The surface covered by this binder was a patch of loops, strands and short helical turns on a Rieske (2Fe-2S) protein from Pseudomonadota. It combined exposed leucine, proline and alanine side chains with several acidic ones. All structures and outcomes here were computed, so they are predictions of binding and not assay results.

Target sequence: MTVETTNGTWCVAVAMTDVAVDAPAACSVGQHEIAVYLVDGTYYATSNICTHASALLADGLMDGCEIECPLHNARFDIRTGEALSSPAEVDLETFMTRVVGTNVEVLIPS

Starting binder, a 70-residue minibinder: DERAEFESFLRRVQERLRKLMEKLGFSPEDIEEILEYFRREASELSSMESLIALMKAMIRAILARAAAAR

From the binder's helix 1, F9 lay against target L61 and P70, while R12 formed a salt bridge with target E68 and hydrogen bonds to the backbone of C69 and P70. Binder R16 reached target L61, M62 and D63. From helix 3, M48 met target P70 and L71, I52 and K56 met D59, M55 met L61, and R60 reached D18.

Each design added one mutation to the reference, meaning the best design so far, and was compared with it. The starting binder was the first reference.

## Design 1: R16→L

Binder R16, in helix 1, rested against target L61 and D63 and hydrogen-bonded to the backbone of M62. With leucine there, the modelled interface deteriorated sharply. The binder could no longer be placed reliably, leaving no contacts to interpret. A purely nonpolar side chain may have been a poor neighbor for the acidic D63.

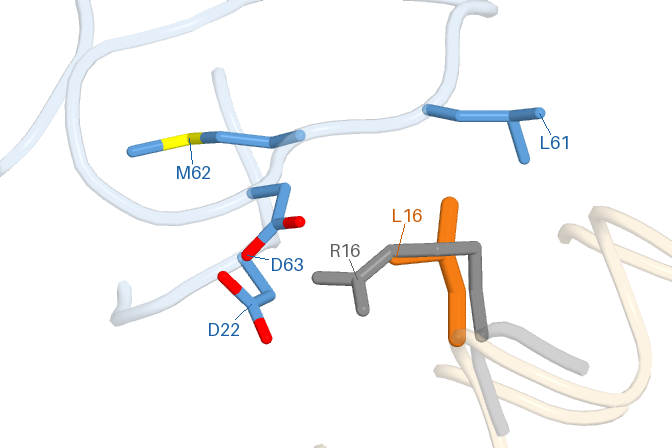
R16→L near target L61, M62 and D63, with the old side chain in gray, the new one in orange and target residues in blue. Each close-up shows one of several predicted models, with close polar atoms joined by dashes; some don't hold up in repeat predictions, and the text doesn't count them.

## Design 2: I59→Y

Binder I59, in helix 3, only grazed target D22 and A23. Swapping in tyrosine made the modelled interface deteriorate severely. Again no dependable binding arrangement emerged. The ring may have been too large for the space beside this target loop.

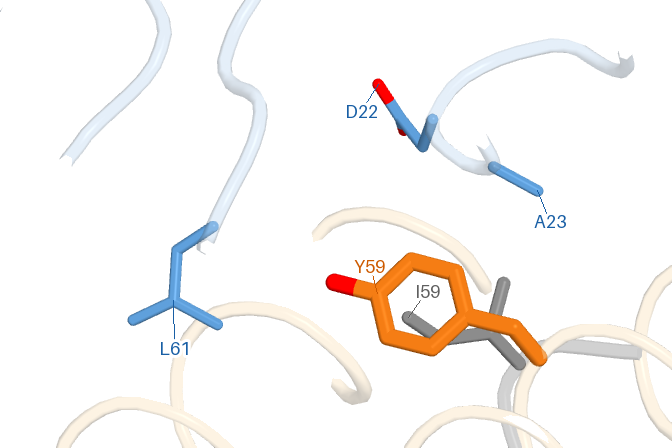
I59→Y with target D22, A23 and L61.

## Design 3: I52→V

Binder I52, also in helix 3, sat against target D59. The modelled interface deteriorated when it was shortened to valine. V52 still reached D59, and binder K56 gained a hydrogen bond to the backbone of target A58, but K56 stopped nestling against D59 and binder M48 lost target L71. Removing one carbon apparently loosened the fit nearby.

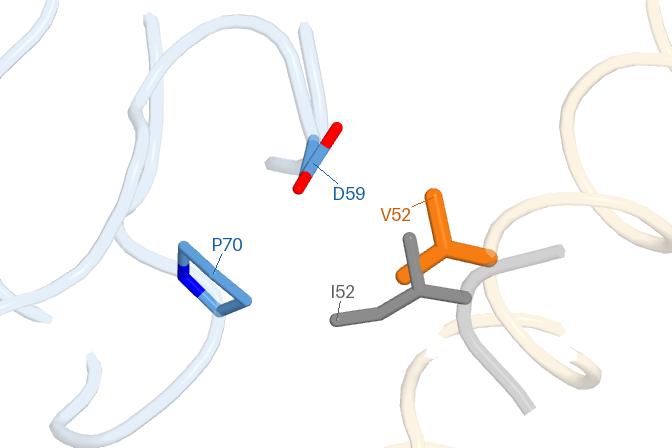
I52→V with target D59 and P70.

## Design 4: R60→W

Binder R60, in helix 3, donated a hydrogen bond to the backbone of target D18. With tryptophan, the modelled interface improved, and this design became the reference. W60 lay across target D18, A20 and A23, although binder M48 lost touch with L71. Alanines leave a shallow, nonpolar surface, and covering it with a broad ring was probably worth more than an exposed hydrogen bond.

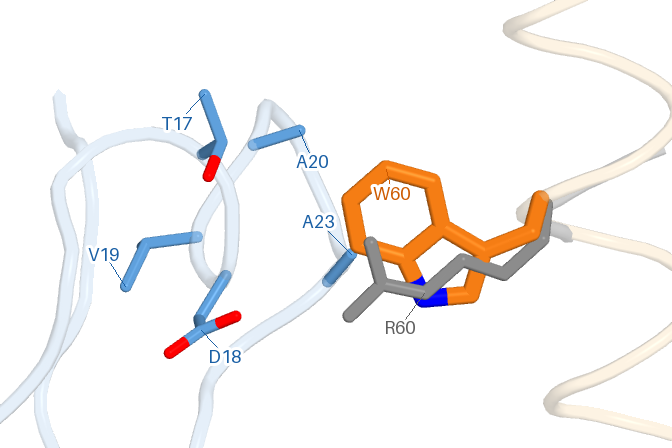
R60→W with target T17, D18, V19, A20 and A23.

## Design 5: V13→A

Binder V13, in helix 1, made only glancing contact with target L61. Trimming it to alanine improved the modelled interface, so the reference now carried both W60 and A13. The alanine still just brushed L61, and binder M48 regained target L71. A smaller side chain may have let the helix settle better, and alanine also favors helical structure more than valine does.

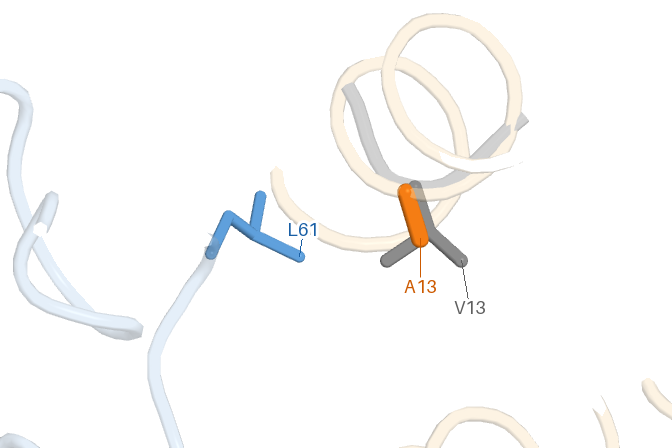
V13→A beside target L61.

## Design 6: R16→T

In the updated reference, binder R16 leaned on target L61 and D63. Threonine left the modelled interface about the same, and the reference stood. T16 kept L61 but not D63, and binder L20 lost its contact with target D22.

Arginine was therefore not essential in this background. A small polar residue may suit the site better than leucine, but leucine was tried before W60 and A13 were present, so the comparison is imperfect.

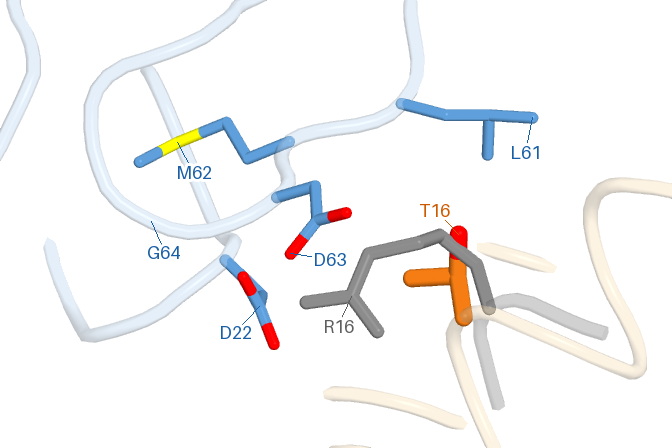
R16→T with target D22, L61, M62 and D63.

## Design 7: I59→A

Binder I59 by now sat firmly against target D22. Cutting it back to alanine brought a large deterioration in the modelled interface. A59 had no consistent contact with the target, and a new salt bridge from binder K23 to D22 did not compensate. Since tyrosine had also done badly, the site seemed to need a close match in size.

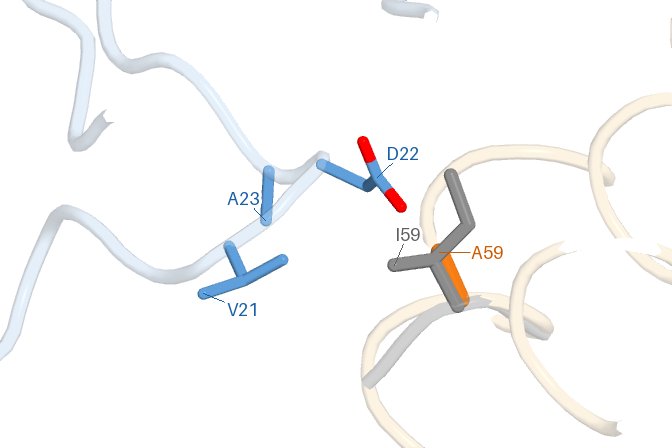
I59→A with target V21, D22 and A23.

## Design 8: L20→I

Binder L20, in helix 1, also rested on target D22. The modelled interface was essentially unchanged by isoleucine, which was not adopted. I20 held the same contact, and binder K23 formed a salt bridge with D22. Either of these equally sized hydrophobic side chains seemed able to fill the space.

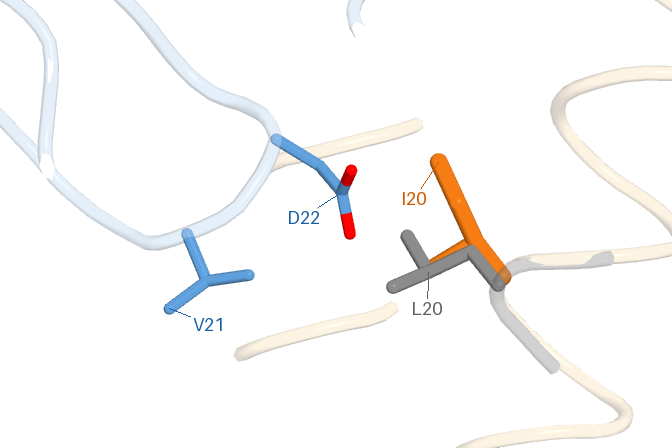
L20→I with target V21 and D22.

## Design 9: M55→N

Binder M55, in helix 3, pressed against target L61. Replacing it with asparagine improved the modelled interface, and N55 joined W60 and A13 in the reference. The asparagine only skimmed L61, while binder R12 now lay against that leucine. Giving up a hydrophobic contact usually costs something, so the methionine may have been crowding L61. That would fit the earlier gain from shrinking V13.

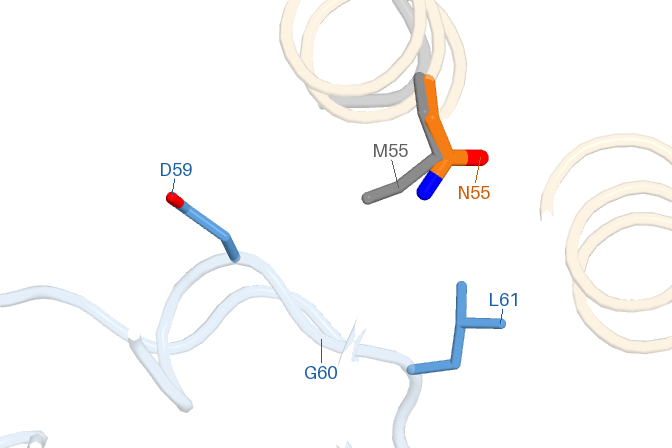
M55→N with target D59, G60 and L61.

## Design 10: E5→K

Binder E5, near the start of helix 1, lightly brushed target L71. Reversing its charge with lysine made no real difference to the modelled interface, and E5 stayed. K5 was just as peripheral, which suggests that charge mattered little at this edge.

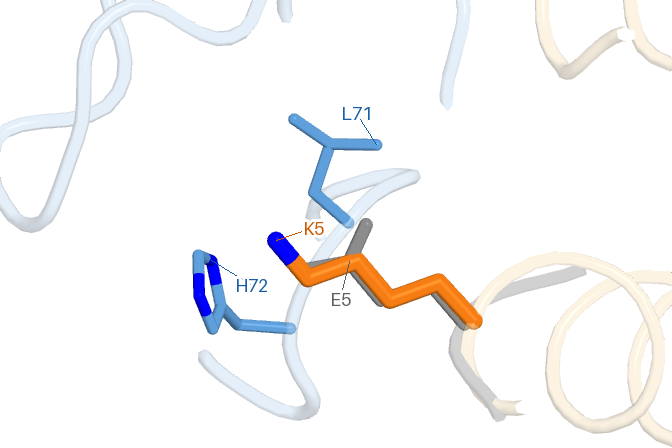
E5→K with target L71 and H72.

## Design 11: F9→V

The ring of binder F9 spanned target L61 and P70. On changing it to valine, the modelled interface deteriorated drastically, and no trustworthy placement of the binder remained. Leucine and proline make good nonpolar partners for an aromatic ring, and valine was probably too short to bridge them.

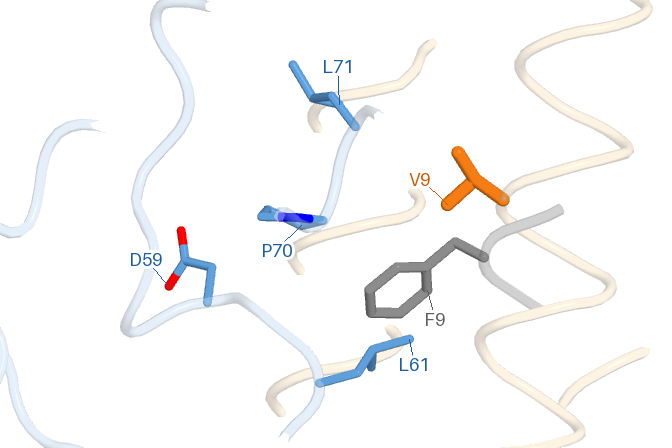
F9→V with target D59, L61, P70 and L71.

## Design 12: K19→I

Binder K19, in helix 1, formed a salt bridge with target D63. Isoleucine in its place caused the modelled interface to deteriorate. I19 found no lasting partner on the target. The likely cost was the lost charge pair, since a shorter, uncharged side chain has little to offer an exposed aspartate.

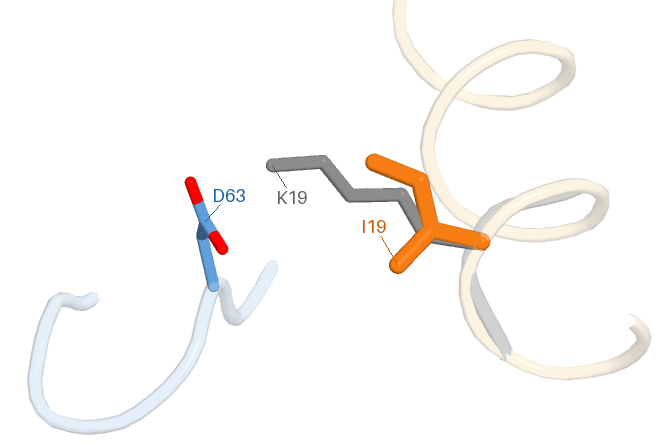
K19→I beside target D63.

## Design 13: L63→W

Binder L63, in helix 3, was in marginal contact with target A20 and V21. The modelled interface deteriorated with tryptophan here. Yet W63 lay against V21 and hydrogen-bonded to its backbone, and binder W60 gained contact with target V19. These added contacts do not explain the result, and they show that touching more of the target need not improve predicted binding.

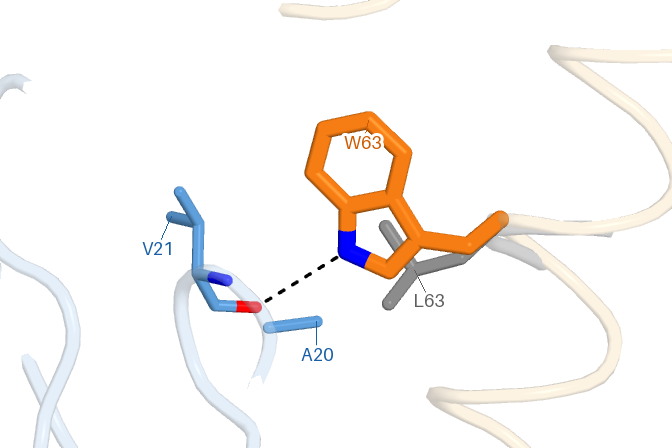
L63→W with target A20 and V21.

## Design 14: I59→K

This mutation put a lysine where binder I59 rested against target D22. The modelled interface deteriorated by a wide margin. K59 hydrogen-bonded to the backbone of D22, but made no salt bridge with its side chain. Taken with tyrosine and alanine, this suggests that the site depended on isoleucine's compact, nonpolar shape, despite the acid next to it.

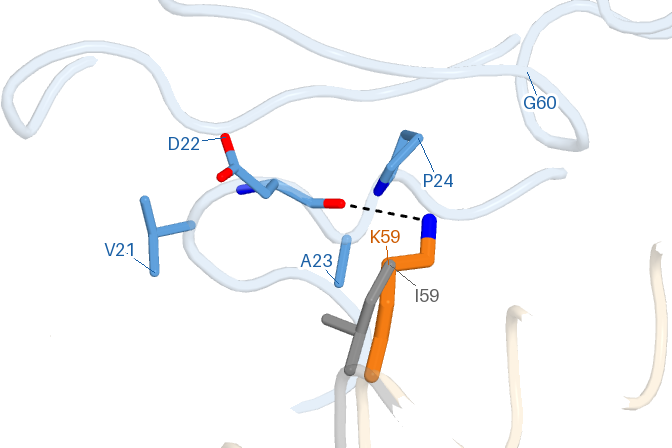
I59→K with target V21, D22, A23 and P24.

## Design 15: E5→Q

Binder E5, at the fringe of target L71, was changed to its neutral counterpart, glutamine. The modelled interface held roughly level, and the reference was retained. Q5 made fuller contact with L71, to no evident benefit. Negative, positive and neutral side chains had now all performed alike here.

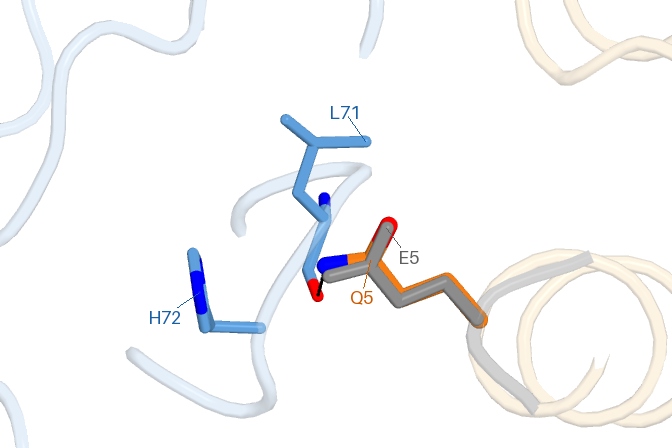
E5→Q with target L71 and H72.

## Design 16: A13→W

Binder A13 sat just within reach of target L61. Enlarging it to tryptophan made the modelled interface deteriorate heavily, with no reliable bound arrangement left to inspect. Alanine had beaten valine and tryptophan did far worse than alanine, so there was probably very little room at this position.

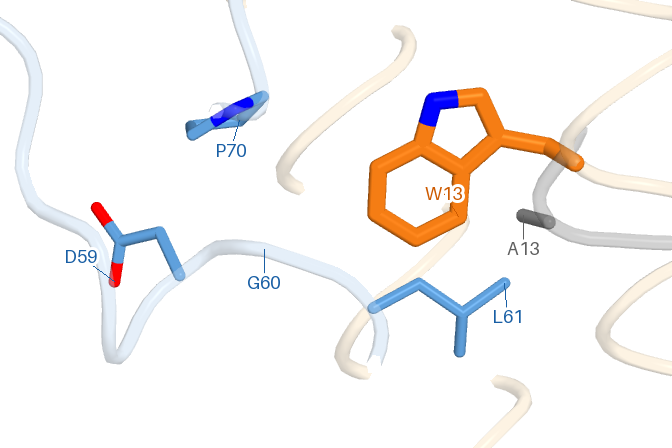
A13→W with target D59, G60, L61 and P70.

## Design 17: I52→F

Binder I52 was still lying against target D59. With phenylalanine the modelled interface neither improved nor deteriorated appreciably, so isoleucine was kept. F52 reached target P70 and L71 as well as D59. Binder K56, however, lost its salt bridge and close fit with D59, instead touching target A23 and hydrogen-bonding to the backbone of P24 and A58. Gains and losses may have cancelled. This position tolerated extra bulk better than it had tolerated shortening to valine.

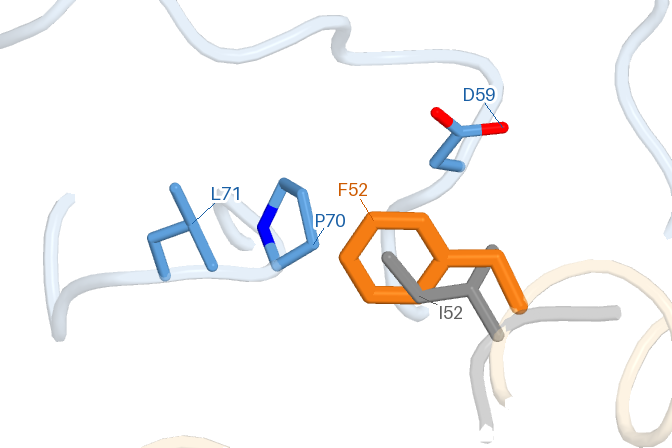
I52→F with target D59, P70 and L71.

## Design 18: L20→N

Binder L20, resting on target D22, was exchanged for the polar asparagine. The modelled interface deteriorated greatly. N20 hydrogen-bonded to D22, but binder I59 lost its contact with that residue. Given that isoleucine was tolerated, hydrophobic bulk at position 20 probably helped hold both helices against this loop, which a hydrogen bond did not achieve.

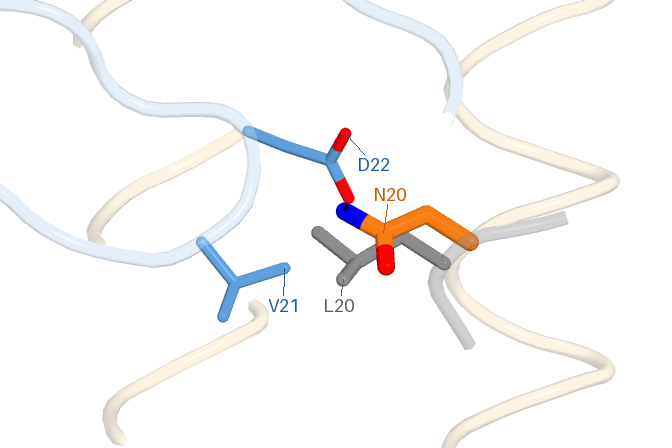
L20→N with target V21 and D22.

## What the target favors

The best design overall was design 9, carrying R60→W, V13→A and M55→N. Its modelled interface was greatly improved over the start and was predicted with confidence.

Final binder: DERAEFESFLRRAQERLRKLMEKLGFSPEDIEEILEYFRREASELSSMESLIALNKAMIWAILARAAAAR

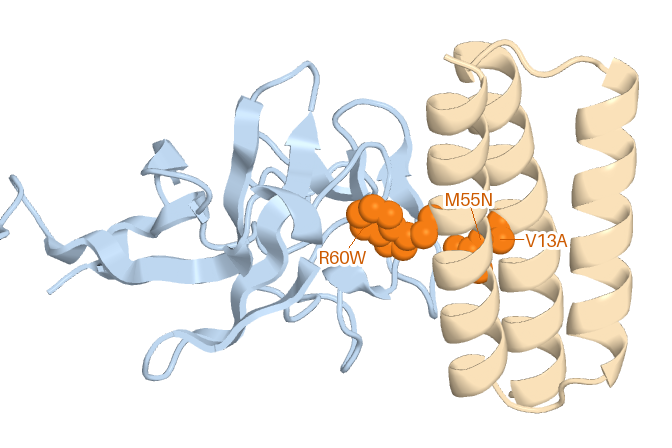
The whole final complex, with the target in pale blue, the binder in pale orange and the side chains that differ from the start as orange spheres.

Around target L61 and P70, the predictions favored an aromatic ring at binder position 9 and reduced bulk nearby, with alanine at 13 and asparagine at 55. Along the target stretch from D18 to A23, they favored tryptophan at binder position 60, isoleucine at 59, and leucine or isoleucine at 20. Position 52, against target D59, did best with a hydrophobic residue at least as large as isoleucine.

Basic binder residues complemented the target's other acids. K19 paired with D63, K56 with D59, and both R12 and R16 with E68, while R12 also held the backbone of C69 and P70. Of these, the mutations supported keeping K19 and showed that R16 could give way to threonine. R12 and K56 were never varied, nor was M48, which touched target L71. Binder position 5 accepted either charge or none.

The predictions argued against shrinking binder positions 9, 52 or 59, against large rings at 13, 59 or 63, and against leucine at 16, at least in the starting binder. They also disfavored trading the hydrophobic residues beside target D22 for polar ones, even when the replacement made a hydrogen bond.